A binder for the ImmA/IrrE family metallo-endopeptidase from Mogibacterium faces a mixed chemical problem. The site considered here spans helices, a connecting loop and the tail of the chain, with aliphatic and aromatic side chains lying among amides and hydroxyls. A partner has to cover the greasy parts without leaving polar groups buried and unpaired. The structures and binding effects described here all came from calculation rather than experiment.

The target sequence was: MTRYEKLLAEYEDRVSVYERPSLIDGFIIDDCILINTHLTESEKLCILAEELGHYETSVGDLTFLDSIPKLKQEYRARKWGIEKICPYSTIQTAISNGCSNVYELSEELDLSVNFLNEALRYYNFI

The starting binder, a nanobody, was: EVQLVESGGGVVQPGGSLRLSCVASRIDFELSMVAWYRQTPGNQRDWLATILRNGNAFYADSVKGRFTVSRDNAKNTVYLQMNSLRPEDTALYYCRDFNGNYWGQGTLVTVSS

Predicted structure:
Amino acid sequence: MTRYEKLLAEYEDRVSVYERPSLIDGFIIDDCILINTHLTESEKLCILAEELGHYETSVGDLTFLDSIPKLKQEYRARKWGIEKICPYSTIQTAISNGCSNVYELSEELDLSVNFLNEALRYYNFI
Amino acid sequence: EVQLVESGGGVVQPGGSLRLSCVASRIDFELSMVAWYRQTPGNQRDWLATILRNGNAFYADSVKGRFTVSRDNAKNTVYLQMNSLRPEDTALYYCRDFNGNYWGQGTLVTVSS
């Protein structure tokens, strides 16, 4: 199973994920996630993690979520997605195995370059 | 068009030490994640060490305990301190920035009695 398929399986009883042609990469409404079917597998994984971030960071406190700016809501969701599919230890292990640029990390971790750059900045690697 | 410039190589006796430097050819290029490699004739480049922008570093097993990578962000410079040098460390040494796909000319280290 790909990393994307494993993450889908983990959430199969909590969210419904649909792949459709789309002008945007993905979005979530309630427990329904749409992912652009034209993305690569690694891009789909990264988008799914970001949308699950919205799902997970909105559960249990809708009053709090309404009280913070949308930009901060996006940051909370993005932080969750990064930590879910690209933990600090995963990057550290890849570097210890000899990966030294974003392209080598992208191949090693099977993550999109854009997502990986965000993760590296989040953890202060770059 | 931005190249990294390696320097500090030379001839030393076994057990000796050298400190290599890695700088950018342009002053407006800020080093980020930098790795050191070495190459002997007829072989692929070997990864030695990587230093992150935050100063944390990782090493290949072959050099752990003998080599130390460090950085001075005020000088936009990365260093490789090589101690307890052995003849098998003789090679051309390169640094590479996170965003770089280009190799510099390297700096030659010769360990010979």
């Amino acid at each position: 199973m790909t990393r994307y398929e494993k993450l889908l399986a983990e959430y199969e009883d909590r969210v419904s994920v649909y792949e459709r042609p789309s002008l945007i990469d993905g979005f979530i409404i309630d427990d329904c996630i749409l992912i652009n079917t034209h993305l690569t597998e690694s891009e789909k994984l990264c988008i799914l993690a970001e949308e699950l971030g919205h799902y997970e960071t909105s559960v249990g406190d809708l009053t709090f979520l309404d009280s913070i700016p949308k930009l901060k809501q996006e940051y909370r969701a993005r932080k969750w997605g990064i930590e879910k599919i690209c933990p600090y230890s995963t990057i550290q292990t890849a570097i210890s195995n000899g990966c030294s640029n974003v392209y080598e990390l992208s191949e090693e971790l099977d993550l999109s370059v854009n997502f990986l750059n965000e993760a590296l900045r989040y953890y202060n690697f770059i | 068009e931005v190249q990294l410039v390696e320097s500090g190589g030379g001839v030393v006796q076994p057990g000796g030490s050298l400190r290599l430097s890695c700088v950018a050819s342009r002053i407006d290029f800020e080093l980020s994640m930098v790795a050191w490699y070495r190459q002997t004739p007829g072989n692929q480049r070997d990864w030695l060490a990587t230093i992150l922008r935050n100063g944390n570093a990782f090493y290949a097993d072959s050099v752990k305990g003998r080599f130390t990578v460090s950085r001075d962000n005020a000088k936009n410079t990365v260093y490789l301190q090589m101690n307890s040098l052995r003849p098998e460390d003789t090679a051309l040494y390169y640094c590479r920035d996170f965003n770089g796909n280009y190799w510099g000319q390297g700096t030659l280290v010769t360990v010979s009695s």

Residues are numbered sequentially along each chain, not by an antibody scheme. Each candidate was made from the best design so far, called the parent, and compared with it.

The first candidate carried M33->H in CDR1, T50->W in CDR2 and R96->N in CDR3. In the starting binder, M33 rested against the target's S100, T50 lay on its I95, and R96 only grazed its N101 and E104. The combination was predicted to weaken binding greatly, and no reliable bound arrangement emerged. Rigid rings may have been too bulky for the space near I95 and S100, although the lost arginine could also have mattered.

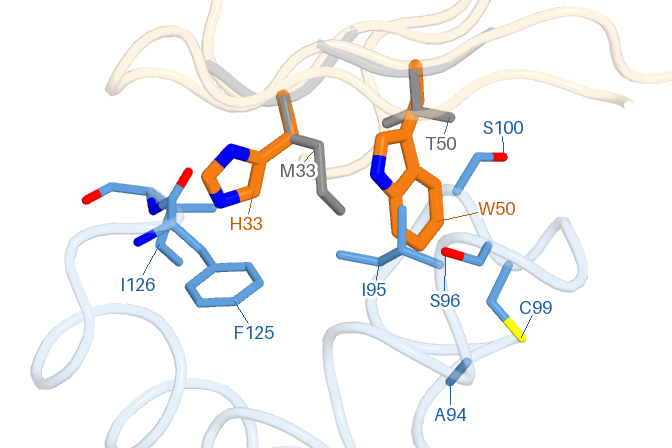
M33->H and T50->W laid onto the parent's pose near target I95, S100 and F125, with old side chains in gray, new ones in orange and target residues in blue. The close-ups each come from a single predicted structure, whose polar contacts are dashed; the text follows the consensus of the predictions, so the two can differ.

Next came L52->N and N54->E in CDR2, with N101->S in CDR3. The binder's L52 sat against target F125, its N54 brushed Y123 and N124, and its own N101 had no consistent partner. The modelled interaction got weaker, and the candidate could not be placed with confidence. An amide was plausibly a poor replacement for hydrocarbon beside a phenyl ring.

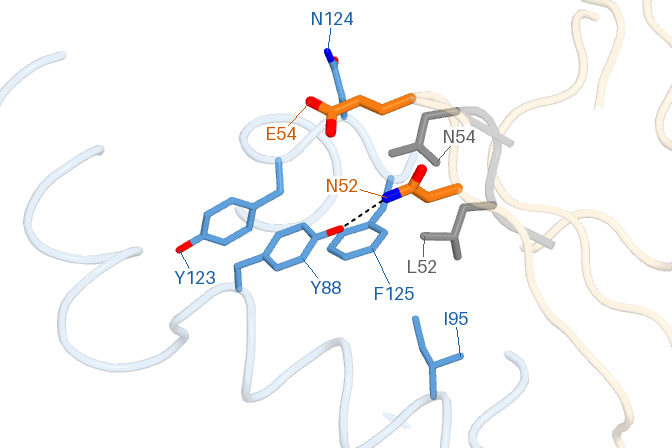
L52->N and N54->E with target Y88, I95, Y123, N124 and F125.

F58->W and F98->L altered two aromatic residues of the binder. F58, in CDR2, covered the target's helical Q92 and I95, while F98, in CDR3, nestled among the target's N101, V102, L120 and I126. The predicted effect was negative, with no dependable model of the complex. Both replacements were still hydrophobic, which suggests that size and shape mattered at one or both positions.

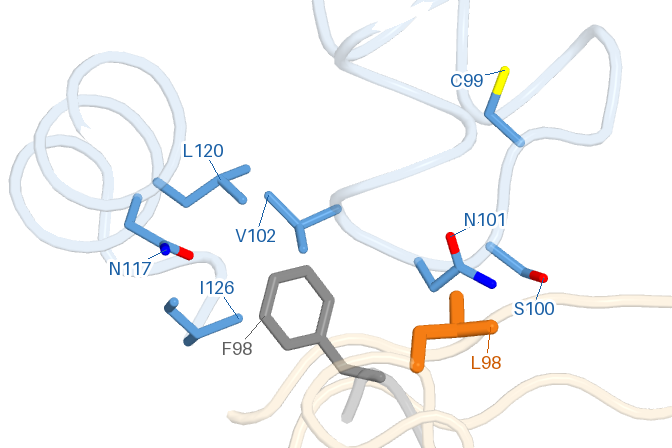
F98->L laid onto the parent's pose among target N101, V102, L120 and I126.

Another candidate combined A35->T, F58->L and R96->L. A35, in CDR1, lay at the fringe of target S100, F58 covered Q92 and I95, and R96 lightly met the target's N101 and E104. This set was predicted to diminish binding, and its position on the target was uncertain. Losing a flat ring against the helix, or a positive charge near the glutamate, could have been responsible.

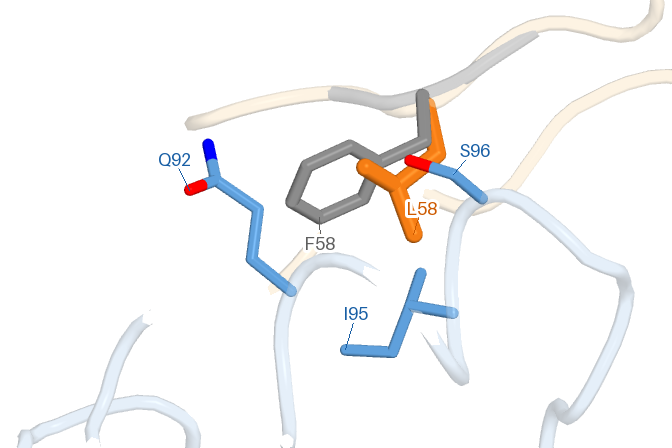
F58->L laid onto the parent's pose beside target Q92, I95 and S96.

R53->K, N56->D and F58->Y all fell in CDR2. R53 formed a backbone-to-backbone hydrogen bond with target F125 and leaned on I126, N56 skimmed Y88, and F58 lay over Q92 and I95. The modelled interaction got much stronger, and this candidate became the parent. K53 kept the arginine's contacts, D56 hydrogen-bonded to target Y88, and Y58 hydrogen-bonded to Q92 while lying against Q92, I95 and S96. A carboxylate is a good acceptor for a tyrosine hydroxyl, and tyrosine adds a polar tip to the phenylalanine ring. The gain probably came from these added bonds, though neither was tested alone.

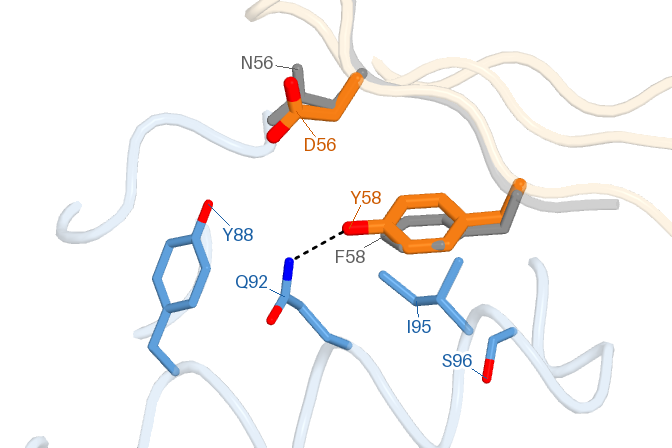
F58->Y and N56->D with target Y88, Q92, I95 and S96.

K53->G and F98->Y followed. The binder's K53 held the backbone of target F125 and touched I126, while F98 contacted the target's N101, V102, L105, L120 and I126. The pair was predicted to boost binding, and both substitutions were carried forward. G53 gave up the I126 contact but kept the F125 bond, which needs no side chain, and neighboring N54 gained a backbone bond with target N124. Y98 touched I126 and bonded backbone to backbone with V102, though its other nonpolar contacts were not evident in this model. Glycine's flexibility may have helped CDR2 align with the target's tail, but its share could not be separated from the tyrosine's.

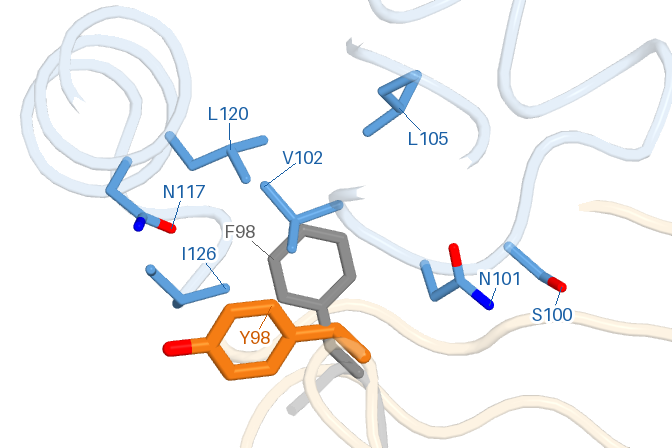
F98->Y among target N101, V102, L105, N117, L120 and I126.

Y58->F and Y98->F removed two hydroxyls from the binder. Y58 had been bonded to target Q92 and resting on I95 and S96, and Y98 had engaged V102 and I126. This was computed to be strongly unfavorable, and no trustworthy complex was obtained. Because both rings remained, the result suggested that at least one hydroxyl mattered in this parent.

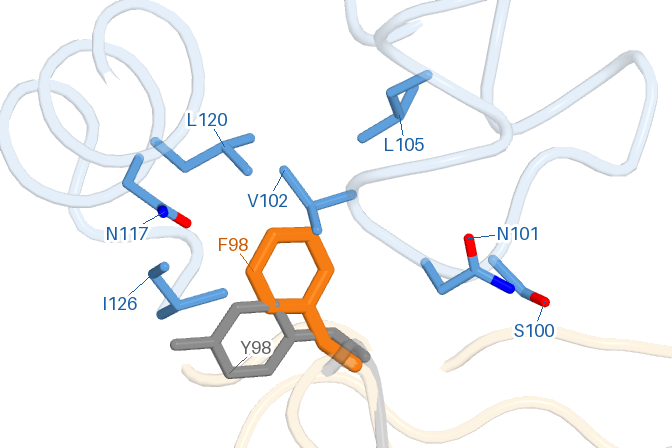
Y98->F near target V102, L105, N117, L120 and I126.

A35->G was then paired with R96->V. The binder's A35 still made only glancing contact with target S100, while in this parent R96 formed a salt bridge with target E104. The predicted effect was strongly negative, leaving the binding mode unresolved. Valine can neither reach the glutamate nor complement its charge, and glycine may also have loosened the binder's strand.

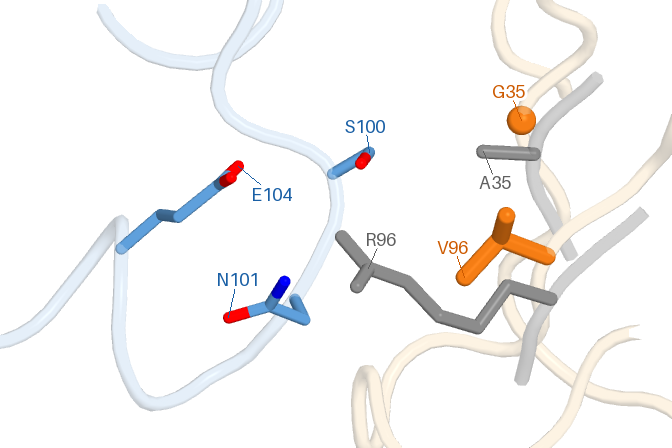
R96->V and A35->G with target S100, N101 and E104.

A further candidate brought together S32->V, Y58->G and Y98->M. S32, in CDR1, touched target I126, Y58 engaged Q92, I95 and S96, and Y98 met V102 and I126. The modelled interaction got much weaker, with no convincing placement. Removing both aromatic rings was the likeliest cause, as glycine offers the helix no side chain and methionine lacks tyrosine's flat face and hydroxyl.

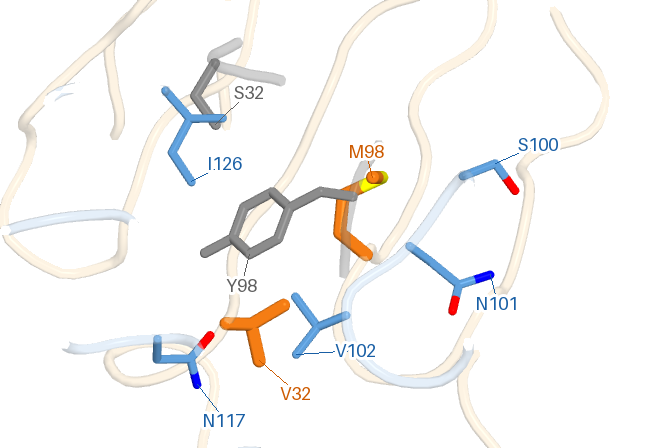
Y98->M and S32->V near target N101, V102, N117 and I126.

L31->M and S32->K in CDR1 were combined with L52->V in CDR2. L31 had no lasting contact with the target, S32 touched its I126, and L52 lay against its I95 and F125. These substitutions were predicted to strengthen binding, giving a new parent. M31 remained unengaged, K32 lay on I126, and V52 kept only F125. Elsewhere, the binder's framework W47 reached I95 and N54 gained hydrogen bonds to target Y88 and the Y123 backbone, while Y58 lost touch with S96. A smaller, still hydrophobic residue at 52 may have let CDR2 settle more closely, although the CDR1 substitutions could also have contributed.

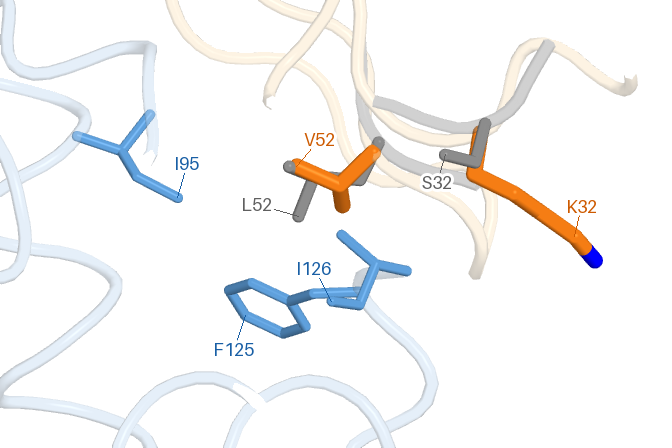
L52->V and S32->K with target I95, F125 and I126.

The next set was G53->N, Y98->K and G100->Y. The binder's G53 bonded to the backbone of target F125, and its G100 used its own backbone to bond to target N101. In this parent, Y98 contacted the target's N101, V102, L105, L120 and I126, with hydrogen bonds to N117 and the V102 backbone. The set was predicted to diminish binding sharply. N53 actually added contacts, including a hydrogen bond to N124, but K98 retained only I126 and the backbone bond, and Y100 found no stable partner. The binder's R96 and N101 also lost their packing against target N101 and Y103, respectively. A charged lysine probably suited the largely hydrophobic pocket poorly, and the bulk at 100 may have displaced CDR3.

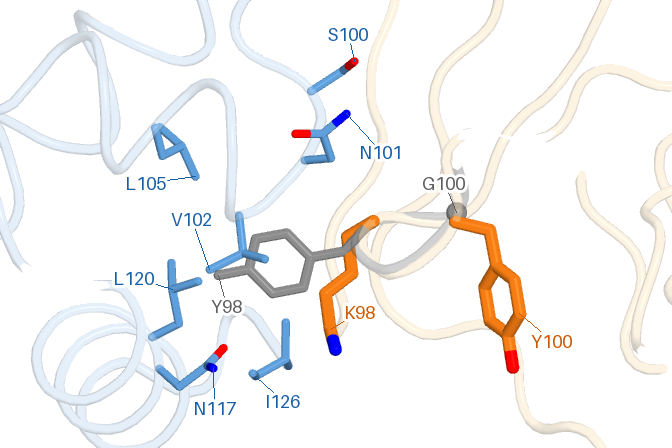
Y98->K and G100->Y with target N101, V102, L105, N117, L120 and I126.

T50->K, N54->F and G100->S were tried together. The binder's T50 rested on target I95, its N54 hydrogen-bonded to Y88 and the backbones of Y123 and N124, and its G100 bonded to target N101. The result was computed to be highly unfavorable. K50 made new hydrogen bonds to target S100 and the backbones of I95 and C99, and the serine preserved glycine's bond. However, F54 merely grazed N124, framework Y37 lost its hydrogen bond to target S100, and W47 lost I95 and S96. The lysine seemingly made its contacts at its neighbors' expense, so new bonds need not mean a better interface.

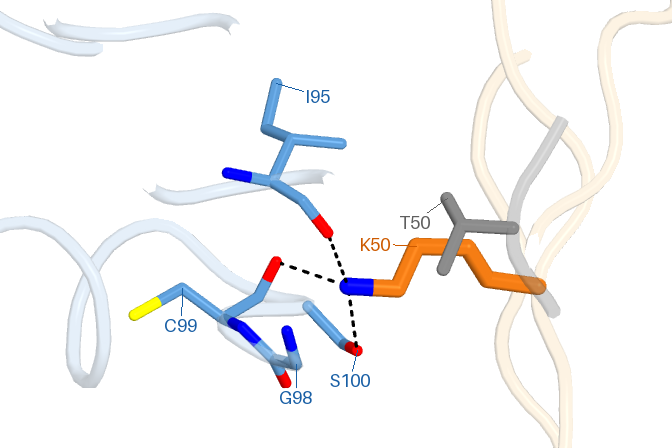
T50->K beside target I95, G98, C99 and S100.

N54->G and Y58->Q changed two hydrogen-bonding residues of CDR2. N54 linked the target's Y88, Y123 and N124, while Y58 bonded to Q92 and covered I95. The modelled interaction got far weaker, and no well-defined complex resulted. Glycine cannot supply the amide's bonds, and glutamine, though able to hydrogen-bond, has no ring to lay over I95, so either loss may have counted.

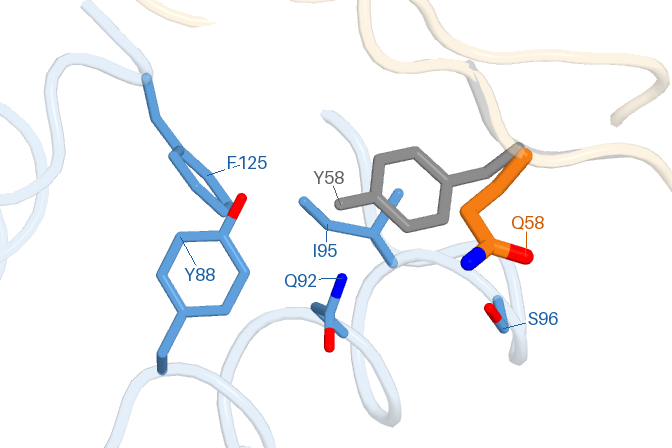
Y58->Q laid onto the parent's pose near target Y88, Q92, I95 and F125.

M33->W, V52->Y and G53->N each enlarged a binder residue. M33 fitted among target I95, S100 and I126, V52 touched F125, and G53 bonded to that residue's backbone. The predicted effect was negative and large, and the docking was unreliable. Crowding was a reasonable explanation, consistent with the earlier candidate that put rings at 33 and 50.

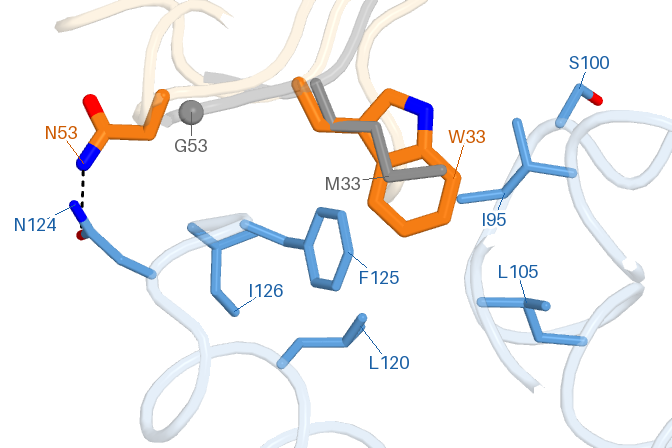
M33->W and G53->N near target I95, S100, N124, F125 and I126.

Another combination was A35->S, Y58->F and Y98->D. The binder's A35 bordered target S100, Y58 bonded to Q92, and Y98 filled the pocket around V102, L105 and L120 while bonding to N117. It was predicted to weaken binding severely. S35 remained peripheral, and F58 touched Q92, I95 and F125 without a hydrogen bond. D98 only skirted the target's S100, N101 and I126, and the binder's N54 lost its bond to Y88. A short, charged side chain left the pocket unfilled, which was probably the main cost.

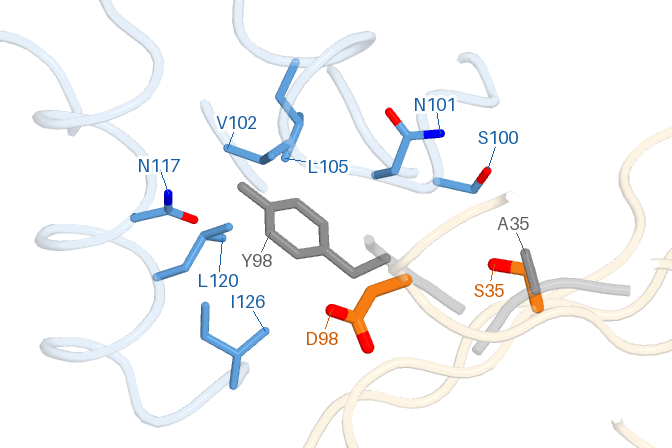
Y98->D and A35->S with target S100, V102, L105, N117, L120 and I126.

N54->F was also combined with Y98->F. The binder's N54 had bonded to target Y88, Y123 and N124, and Y98 had occupied its pocket with bonds to V102 and N117. This pair was computed to be unfavorable. F98 kept most of the packing and the V102 backbone bond but lost N117 and I126. F54 lay against N124 and F125 without hydrogen bonds, and the binder's D56 let go of Y88. Added nonpolar contact apparently did not repay the missing polar bonds.

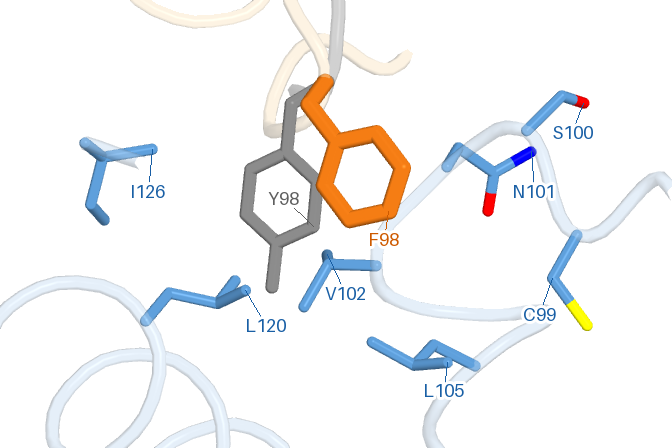
Y98->F among target S100, N101, V102, L105, L120 and I126.

The best design overall was therefore the parent that combined L31->M, S32->K, L52->V, R53->G, N56->D, F58->Y and F98->Y. Its interface was modelled with confidence, and it was predicted to bind far more strongly than the starting nanobody.

Its sequence was: EVQLVESGGGVVQPGGSLRLSCVASRIDFEMKMVAWYRQTPGNQRDWLATIVGNGDAYYADSVKGRFTVSRDNAKNTVYLQMNSLRPEDTALYYCRDYNGNYWGQGTLVTVSS

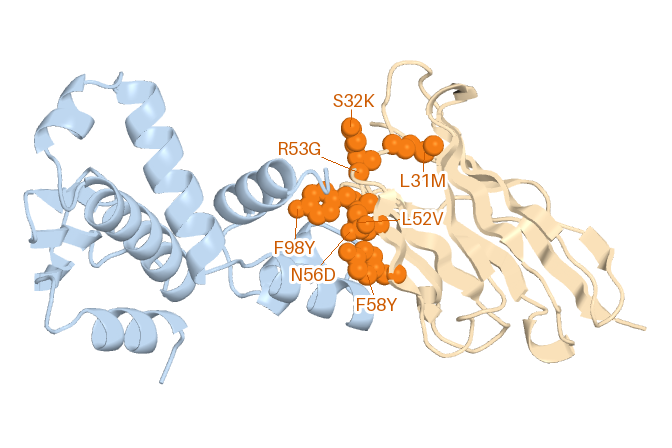
The whole final complex, with the target in pale blue, the binder in pale orange and side chains that differ from the start as orange spheres.

For this target, the predictions favor two aromatic anchors with polar tips: binder Y98 in the pocket of V102, L105, L120 and I126, bonding to N117, and binder Y58 over I95, bonding to Q92. In CDR2 they favor a compact hydrophobic residue at 52 against target F125, glycine at 53 and asparagine at 54 pairing with the tail's backbone, and aspartate at 56 facing Y88. They also favor keeping the binder's R96 opposite target E104, its G100 beside target N101, and its M33, Y37, W47 and T50 around target I95 and S100.

The predictions argue against rings at binder positions 33, 50 and 52, lysine at 50, charged or non-aromatic residues at 98, loss of the ring at 58, and exchanging hydrogen-bonding groups for plain hydrocarbon at 54, 58, 96 or 98. Because every candidate carried several substitutions, these preferences are inferred from recurring patterns rather than isolated effects.